Client: A leucine juts from among the alanines of a helix at this site, on a Streptomyces protein annotated as a protein tyrosine phosphatase.

The target sequence: MNDLRFRLASDTDLPAVVRLRDHAARWMLARGVTGQWRPGELDAEPFRKIMESGELWLAEKADAIVGAWELWWEDEDAWGPRSSSAGYVHRLMVDHAEVPPGTGRRLLRAAERRVAGTGRELVRLDCLAANARLNAYYLAVGYRAVGVKEGKPQPDGSSKSFTLLEKSVRAGGETASFR

The starting minibinder: SNDDAGDDARYEIVRSMSDDELYRLFAKYKSADEVYEALRKEGRNVDKELVKRLFEYFALVYRAQRRR

Structure prediction before any mutation:
Amino acid sequence: MNDLRFRLASDTDLPAVVRLRDHAARWMLARGVTGQWRPGELDAEPFRKIMESGELWLAEKADAIVGAWELWWEDEDAWGPRSSSAGYVHRLMVDHAEVPPGTGRRLLRAAERRVAGTGRELVRLDCLAANARLNAYYLAVGYRAVGVKEGKPQPDGSSKSFTLLEKSVRAGGETASFR
Amino acid sequence: SNDDAGDDARYEIVRSMSDDELYRLFAKYKSADEVYEALRKEGRNVDKELVKRLFEYFALVYRAQRRR
């Protein structure tokens, strides 16, 4: 269906956001995607903190929350200090049982429009470097890979790397020409 | 919203290839142009600029792996 509504979350939405996160984690595990998100990993508090320092957005279909994402205004851990203004998209989640393929892209476009609406120049995000199809998806929708960040070492000595990706929403980019 | 036939062409690689196929393809050739021509010879409808971005991405990932 085409009727998604986007709005900021309130405290009363947080149980639904936690359920959505757990659903997305279970969906990944059922498909053999391990080492990403785990069910039960987060409670409401991390999301509440983002509501204070950034924004927690919801996508609704009729009366149901079917997606969410976070917008951060800083991400020094992954991106270091920076001189350009950017919005950082995190924890973009969809209820895969309730929405068609392509809904994640609709949420990403909504996030990009929100960042542009704040007057910022860039949208930034990261994802597992080894996930070639996910990286190819972001490259196909206008992002460029600008770095790789080493993640935390695991107890078995392995570590995950993350591709740092950005897209101009104000200058030099495709969306800038639509202003 | 955006669109369209151009976006469909850019998206085709993502829809039609697995991670392993992408890694194998971009490791096989020395340049983005060679990858692009190989895909064209297979009859795939691909965006040349997307292939360049993919080649840059694989170069970044490959370099990061070698520094471990």

Consultant: All structures and outcomes here are computed, from predicted complexes judged at their interface. That leucine is the target's L139, on the helix spanning A132 to V141, beside a strand carrying A145 to V148. Residues numbered above 100 are the target's; the rest are the binder's.

Client: What about L22E/L50F/L60W? L22 touches A132 and R133, L50 meets L139 and A140, and L60 lies against A145 and V146.

Consultant: It is predicted to be very harmful. The model cannot place the binder reliably, perhaps because a charge and larger rings disrupt close nonpolar fits.

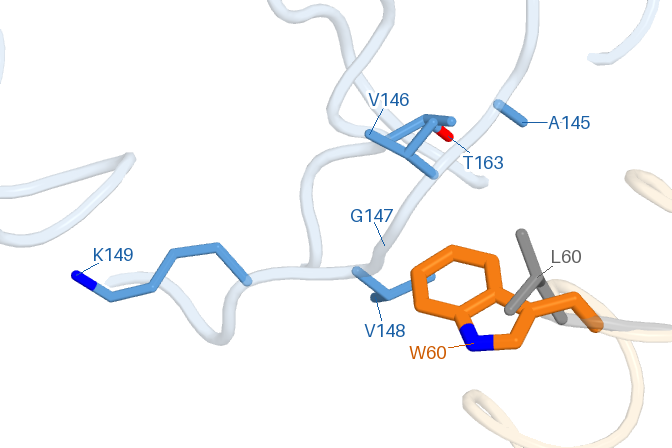
L60W overlaid on the parent pose near A145 to K149, with the old side chain gray, the new orange and target residues blue. The close-ups each come from a single predicted structure, whose polar contacts are dashed; the text follows the consensus of the predictions, so the two can differ.

Client: And R53H/L60A? R53 touches L139 and hydrogen-bonds to its backbone.

Consultant: This variant is far inferior by the score. H53 only grazes L139, A60 has no lasting contact, and the E56–R144 salt bridge and A64–V148 contact disappear. The binder seems to lose its hold on the strand.

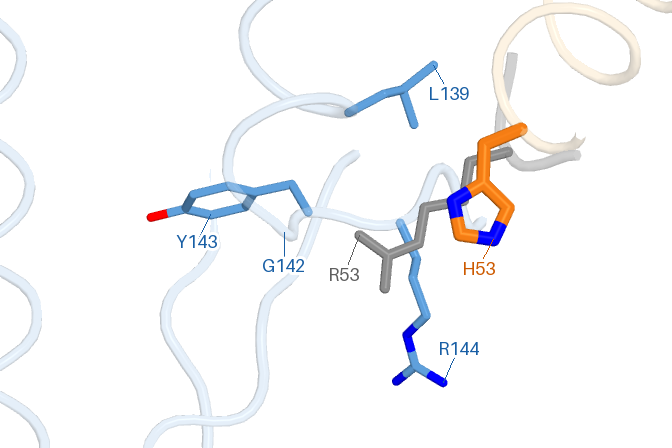
R53H near the target's L139 and R144.

Client: S16T/F58M? S16 makes no regular contact, while F58 rests against A132.

Consultant: It is less likely to bind, by the model. T16 stays uninvolved, M58 just brushes A132, and the binder shifts. A flexible chain may cover that alanine less well than a flat ring.

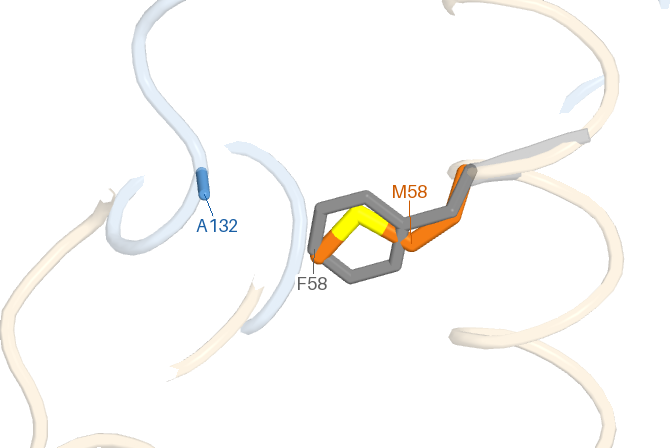
F58M beside the target's A132.

Client: Y11I/M17F/L22V? Y11 leans on Y137, M17 grazes R133, and L22 meets A132 and R133.

Consultant: The combination is predicted to be tolerated, with little net change. I11 reaches Y137 and V141, and D7 gains a salt bridge with R109, while F17 and V22 make no lasting contact. Gains and losses may cancel, and the parent sequence stays.

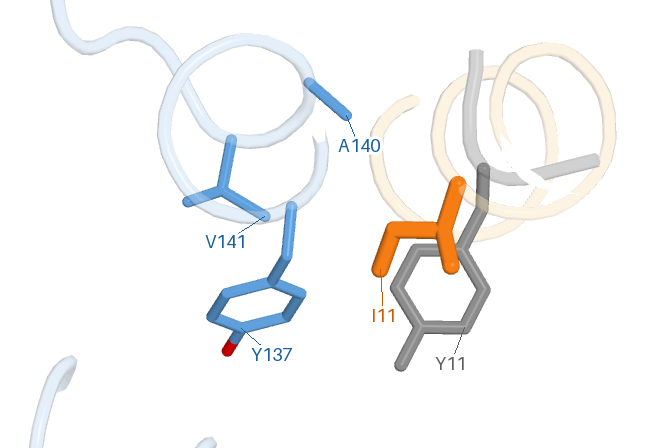
Y11I near the target's Y137 and V141.

Client: R15L/Y57Q/L60G? R15 skims R133. Y57 touches A132, N135, L139 and T163, hydrogen-bonding to N135 and the A129 backbone.

Consultant: These changes are predicted to be severely damaging. No dependable arrangement emerges. Removing the tyrosine ring and leucine side chain probably hollows out the interface, and glycine can weaken a helix.

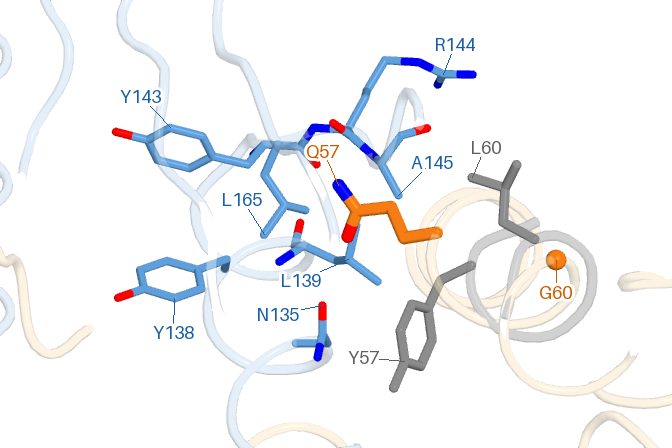
Y57Q/L60G overlaid on the parent pose near N135, L139 and A145.

Client: Y11L/L60V/V61D? Y11 meets Y137, L60 meets the strand, and V61 lightly touches A129 and V148.

Consultant: The model makes binding much less likely, and leaves the binder's position uncertain. Aspartate beside nonpolar residues could be costly, as could the shorter valine.

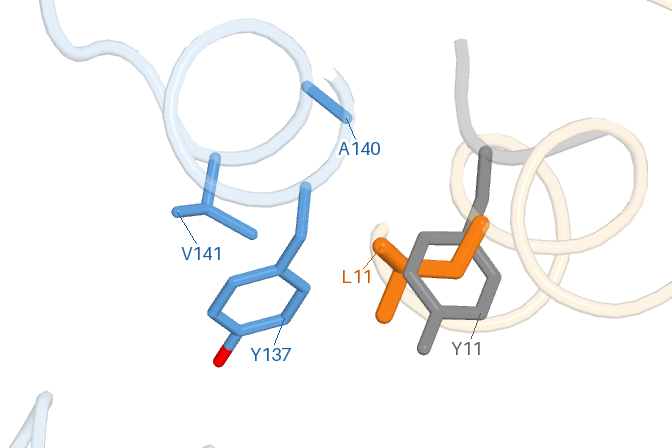
Y11L near the target's Y137, A140 and V141.

Client: R53Q/L54I? R53 bonds to the L139 backbone, and L54 sits against A136 and L139.

Consultant: This pair is predicted to be helpful and becomes the parent sequence. Q53 still touches L139 without that bond, and I54 keeps the same partners. R10 now hydrogen-bonds to the backbones of L139 and A140, though the E56–R144 bridge goes. A subtle reseating may explain the gain, but neither change is tested alone.

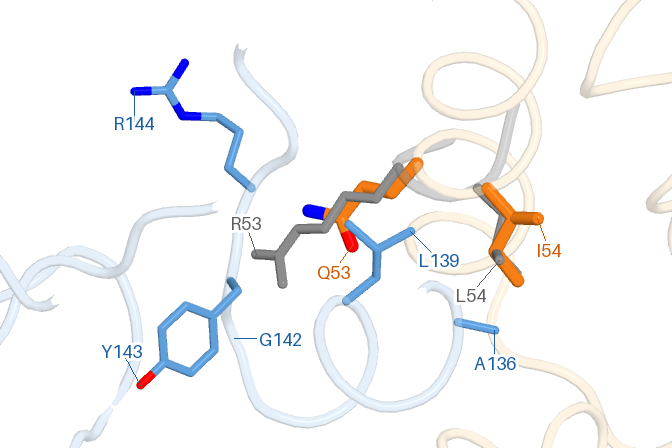
R53Q/L54I around the target's A136 and L139.

Client: L50K/L60M? L50 covers L139 and A140, and L60 now lies along A145, G147 and V148.

Consultant: By the score it is greatly inferior, and no trustworthy complex forms. Lysine brings charge to a nonpolar patch, and methionine may not reproduce leucine's branched fit.

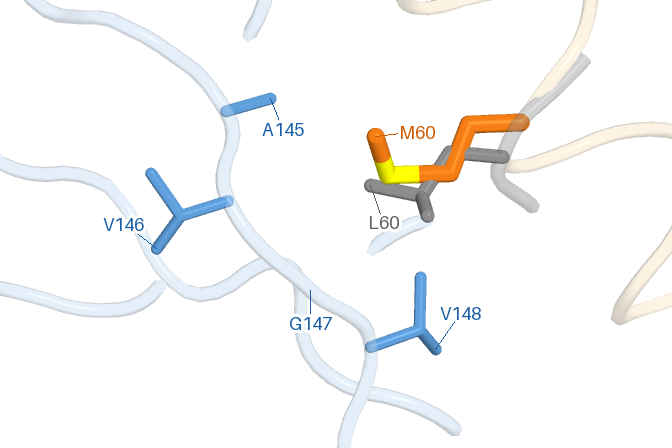
L60M beside the target's A145 to V148.

Client: D19L/F58V? D19 touches R133 and hydrogen-bonds to the backbones of A132 and R133; F58 touches A132.

Consultant: It is predicted to be harmful. L19 meets A130 instead, V58 loses contact, and R10 lets go of L139 and A140. Leucine lacks aspartate's hydrogen-bonding group, and valine is probably too short.

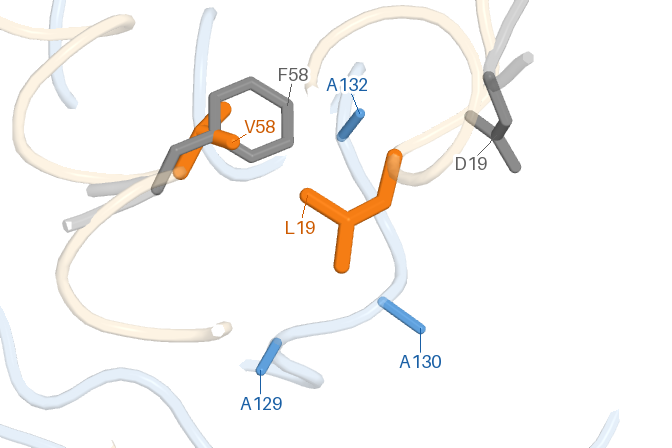
D19L/F58V near A129, A130 and A132, with the parent binder overlaid on the new pose.

Client: Y11F/Y23F/L50V? Y11 now hydrogen-bonds to R105 and touches V141. Y23 touches A130 and A132, bonding to the A130 backbone. L50 covers L139 and A140.

Consultant: The variant is superior by the score, so it is the new parent sequence. F11 nestles among R105, Y137, A140 and V141, while F23 keeps A132 and V50 keeps A140. Shedding the hydroxyl may let ring 11 settle deeper, though the credit is shared. The gain comes despite R10 approaching the similarly charged R105.

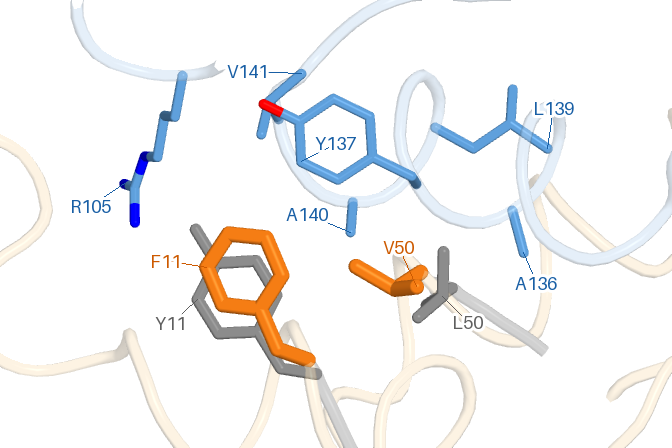
Y11F/L50V near the target's R105, Y137, A140 and V141.

Client: R10Y/F11Q? R10 bonds to the A140 backbone close to R105, and F11 occupies the patch you just described.

Consultant: Binding becomes less likely, by the model. Y10 finds A136 and Y137, but Q11 has no stable partner. Losing the ring's packing plausibly outweighs any relief of charge repulsion.

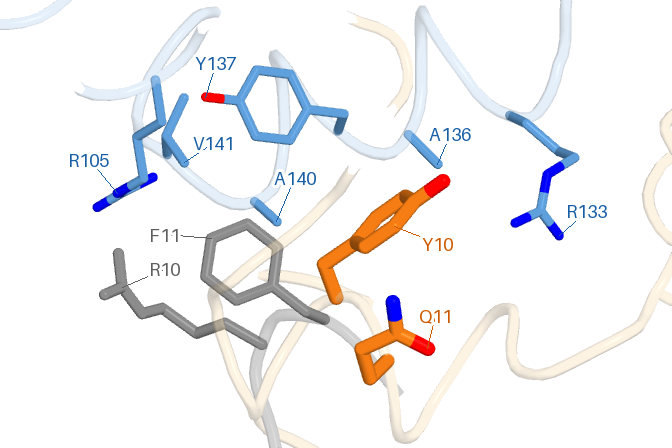
R10Y/F11Q near the target's R105, A136 and Y137.

Client: I54L/F58D/L60A? I54 contacts A136 and L139, F58 contacts A132, and L60 contacts the strand.

Consultant: It is predicted to be highly damaging, with the docking left unresolved. Leucine 54 worked in the starting design, so suspicion falls more on the new charge at 58 and the truncation at 60.

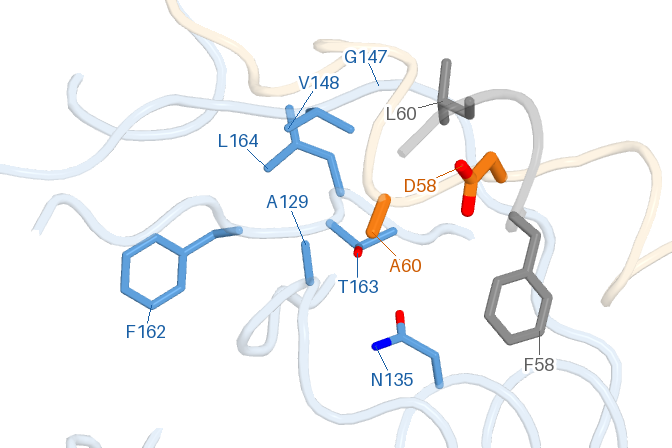
F58D/L60A overlaid on the parent pose near A129, N135 and V148.

Client: S1N/S18Q/I54W? S1 is free of the target, S18 brushes R133, and I54 sits against A136 and L139.

Consultant: That variant scores as far inferior. N1 and Q18 behave as before, but W54 touches only L139, the binder moves, and Y57 loses A132. Tryptophan is probably too bulky to fit over A136.

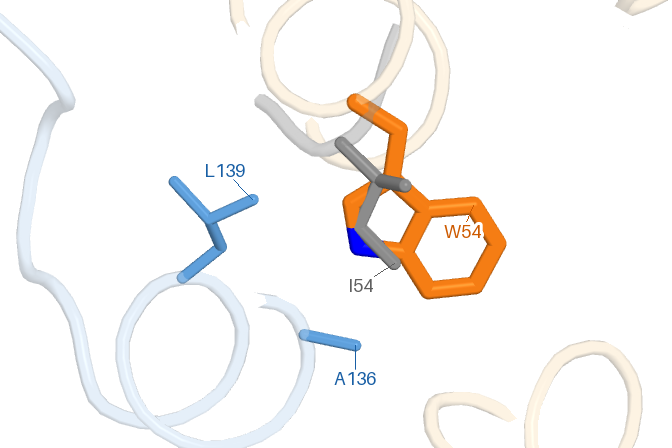
I54W beside the target's A136 and L139.

Client: D7G/M17E/L60Y? D7 forms a salt bridge with R105, the M17 backbone bonds to R133, and L60 lines the strand.

Consultant: The predicted effect is very harmful, and the model settles on no clear placement. Glycine removes the charge pair, while tyrosine may crowd the strand.

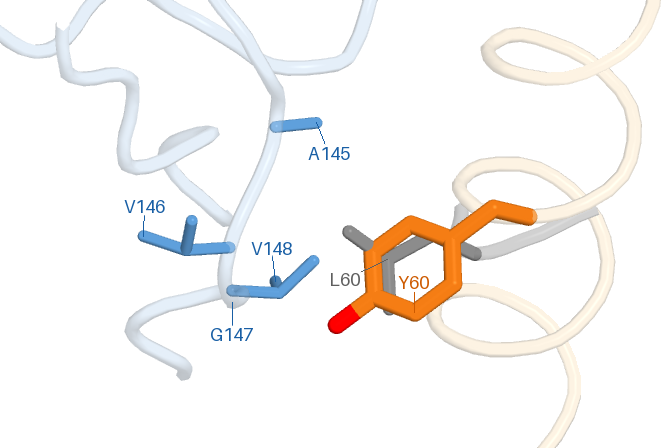
L60Y beside the target's A145 to V148.

Client: R10M/V14I/F23L? R10 bonds to A140 and F23 touches A132. V14 meets A136 and Y137, and its backbone bonds to R133.

Consultant: It is much less likely to bind, by the model, which offers no reliable geometry. A lost hydrogen bond or crowding at 14 could contribute, but the contacts don't explain so large a drop.

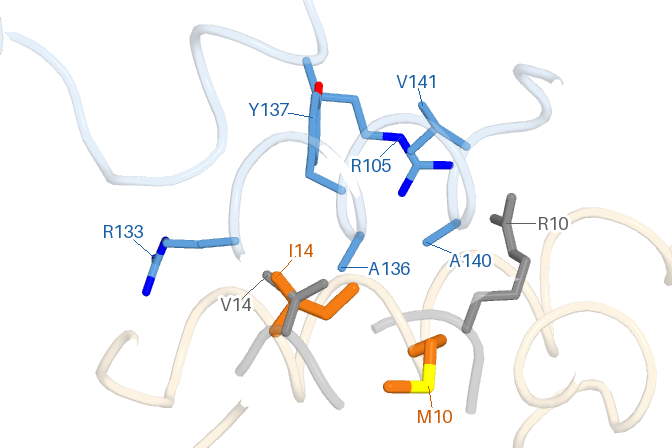
V14I/R10M near the target's R133, A136, Y137 and A140.

Client: N2Q/D7Q/V61E? N2 grazes R109, D7 pairs with R105, and V61 rests on A129.

Consultant: These are predicted to be strongly damaging, leaving the binding mode undefined. Glutamine cannot form the salt bridge, and glutamate likely suits the nonpolar A129 poorly.

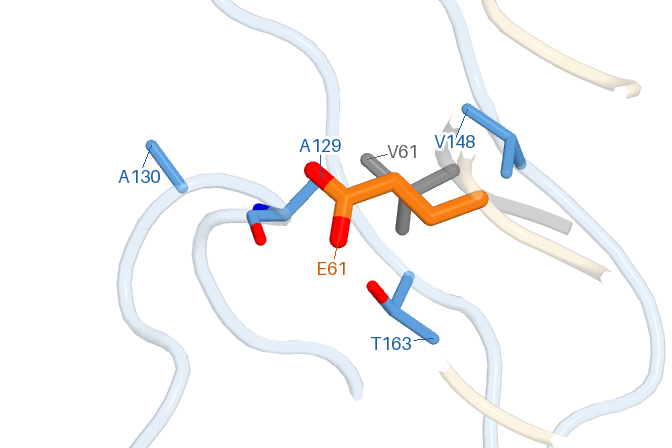
V61E near the target's A129 and V148.

Client: Which design comes out best overall?

Consultant: The one carrying Y11F/Y23F/L50V/R53Q/L54I, which is far superior to the start by the score and has a confidently predicted interface.

Its sequence: SNDDAGDDARFEIVRSMSDDELFRLFAKYKSADEVYEALRKEGRNVDKEVVKQIFEYFALVYRAQRRR

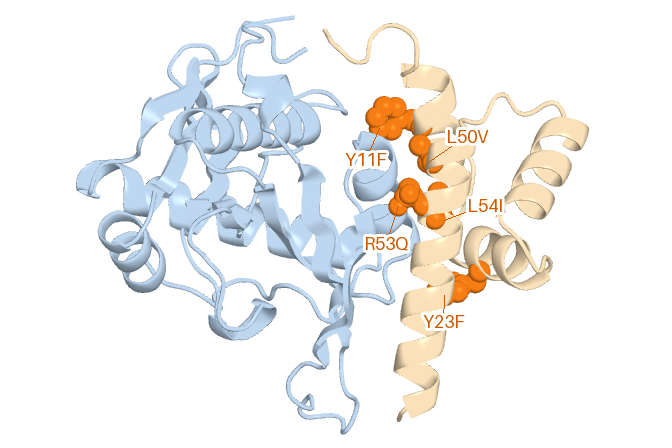
The final complex, with the target pale blue, the binder pale orange and changed side chains as orange spheres.

Client: So what does this target want?

Consultant: The predictions favor close nonpolar cover of its helix: phenylalanine at 11 against Y137 and V141, valine at 14, modest branched residues at 50 and 54, and rings at 23 and 58 over A132. Y57 combines packing on L139 with hydrogen bonds to N135 and A129, and Q53 suffices beside L139. At the edges, they favor aspartate at 7 for R105 and at 19 for the backbone near R133.

Along the strand, they favor leucine at 60. Every variant replacing it fares far worse, though always with other changes present, so these preferences are inferences. They argue against charges at 22, 50, 58 and 61, a very large residue at 54, and giving up the rings at 57 and 58.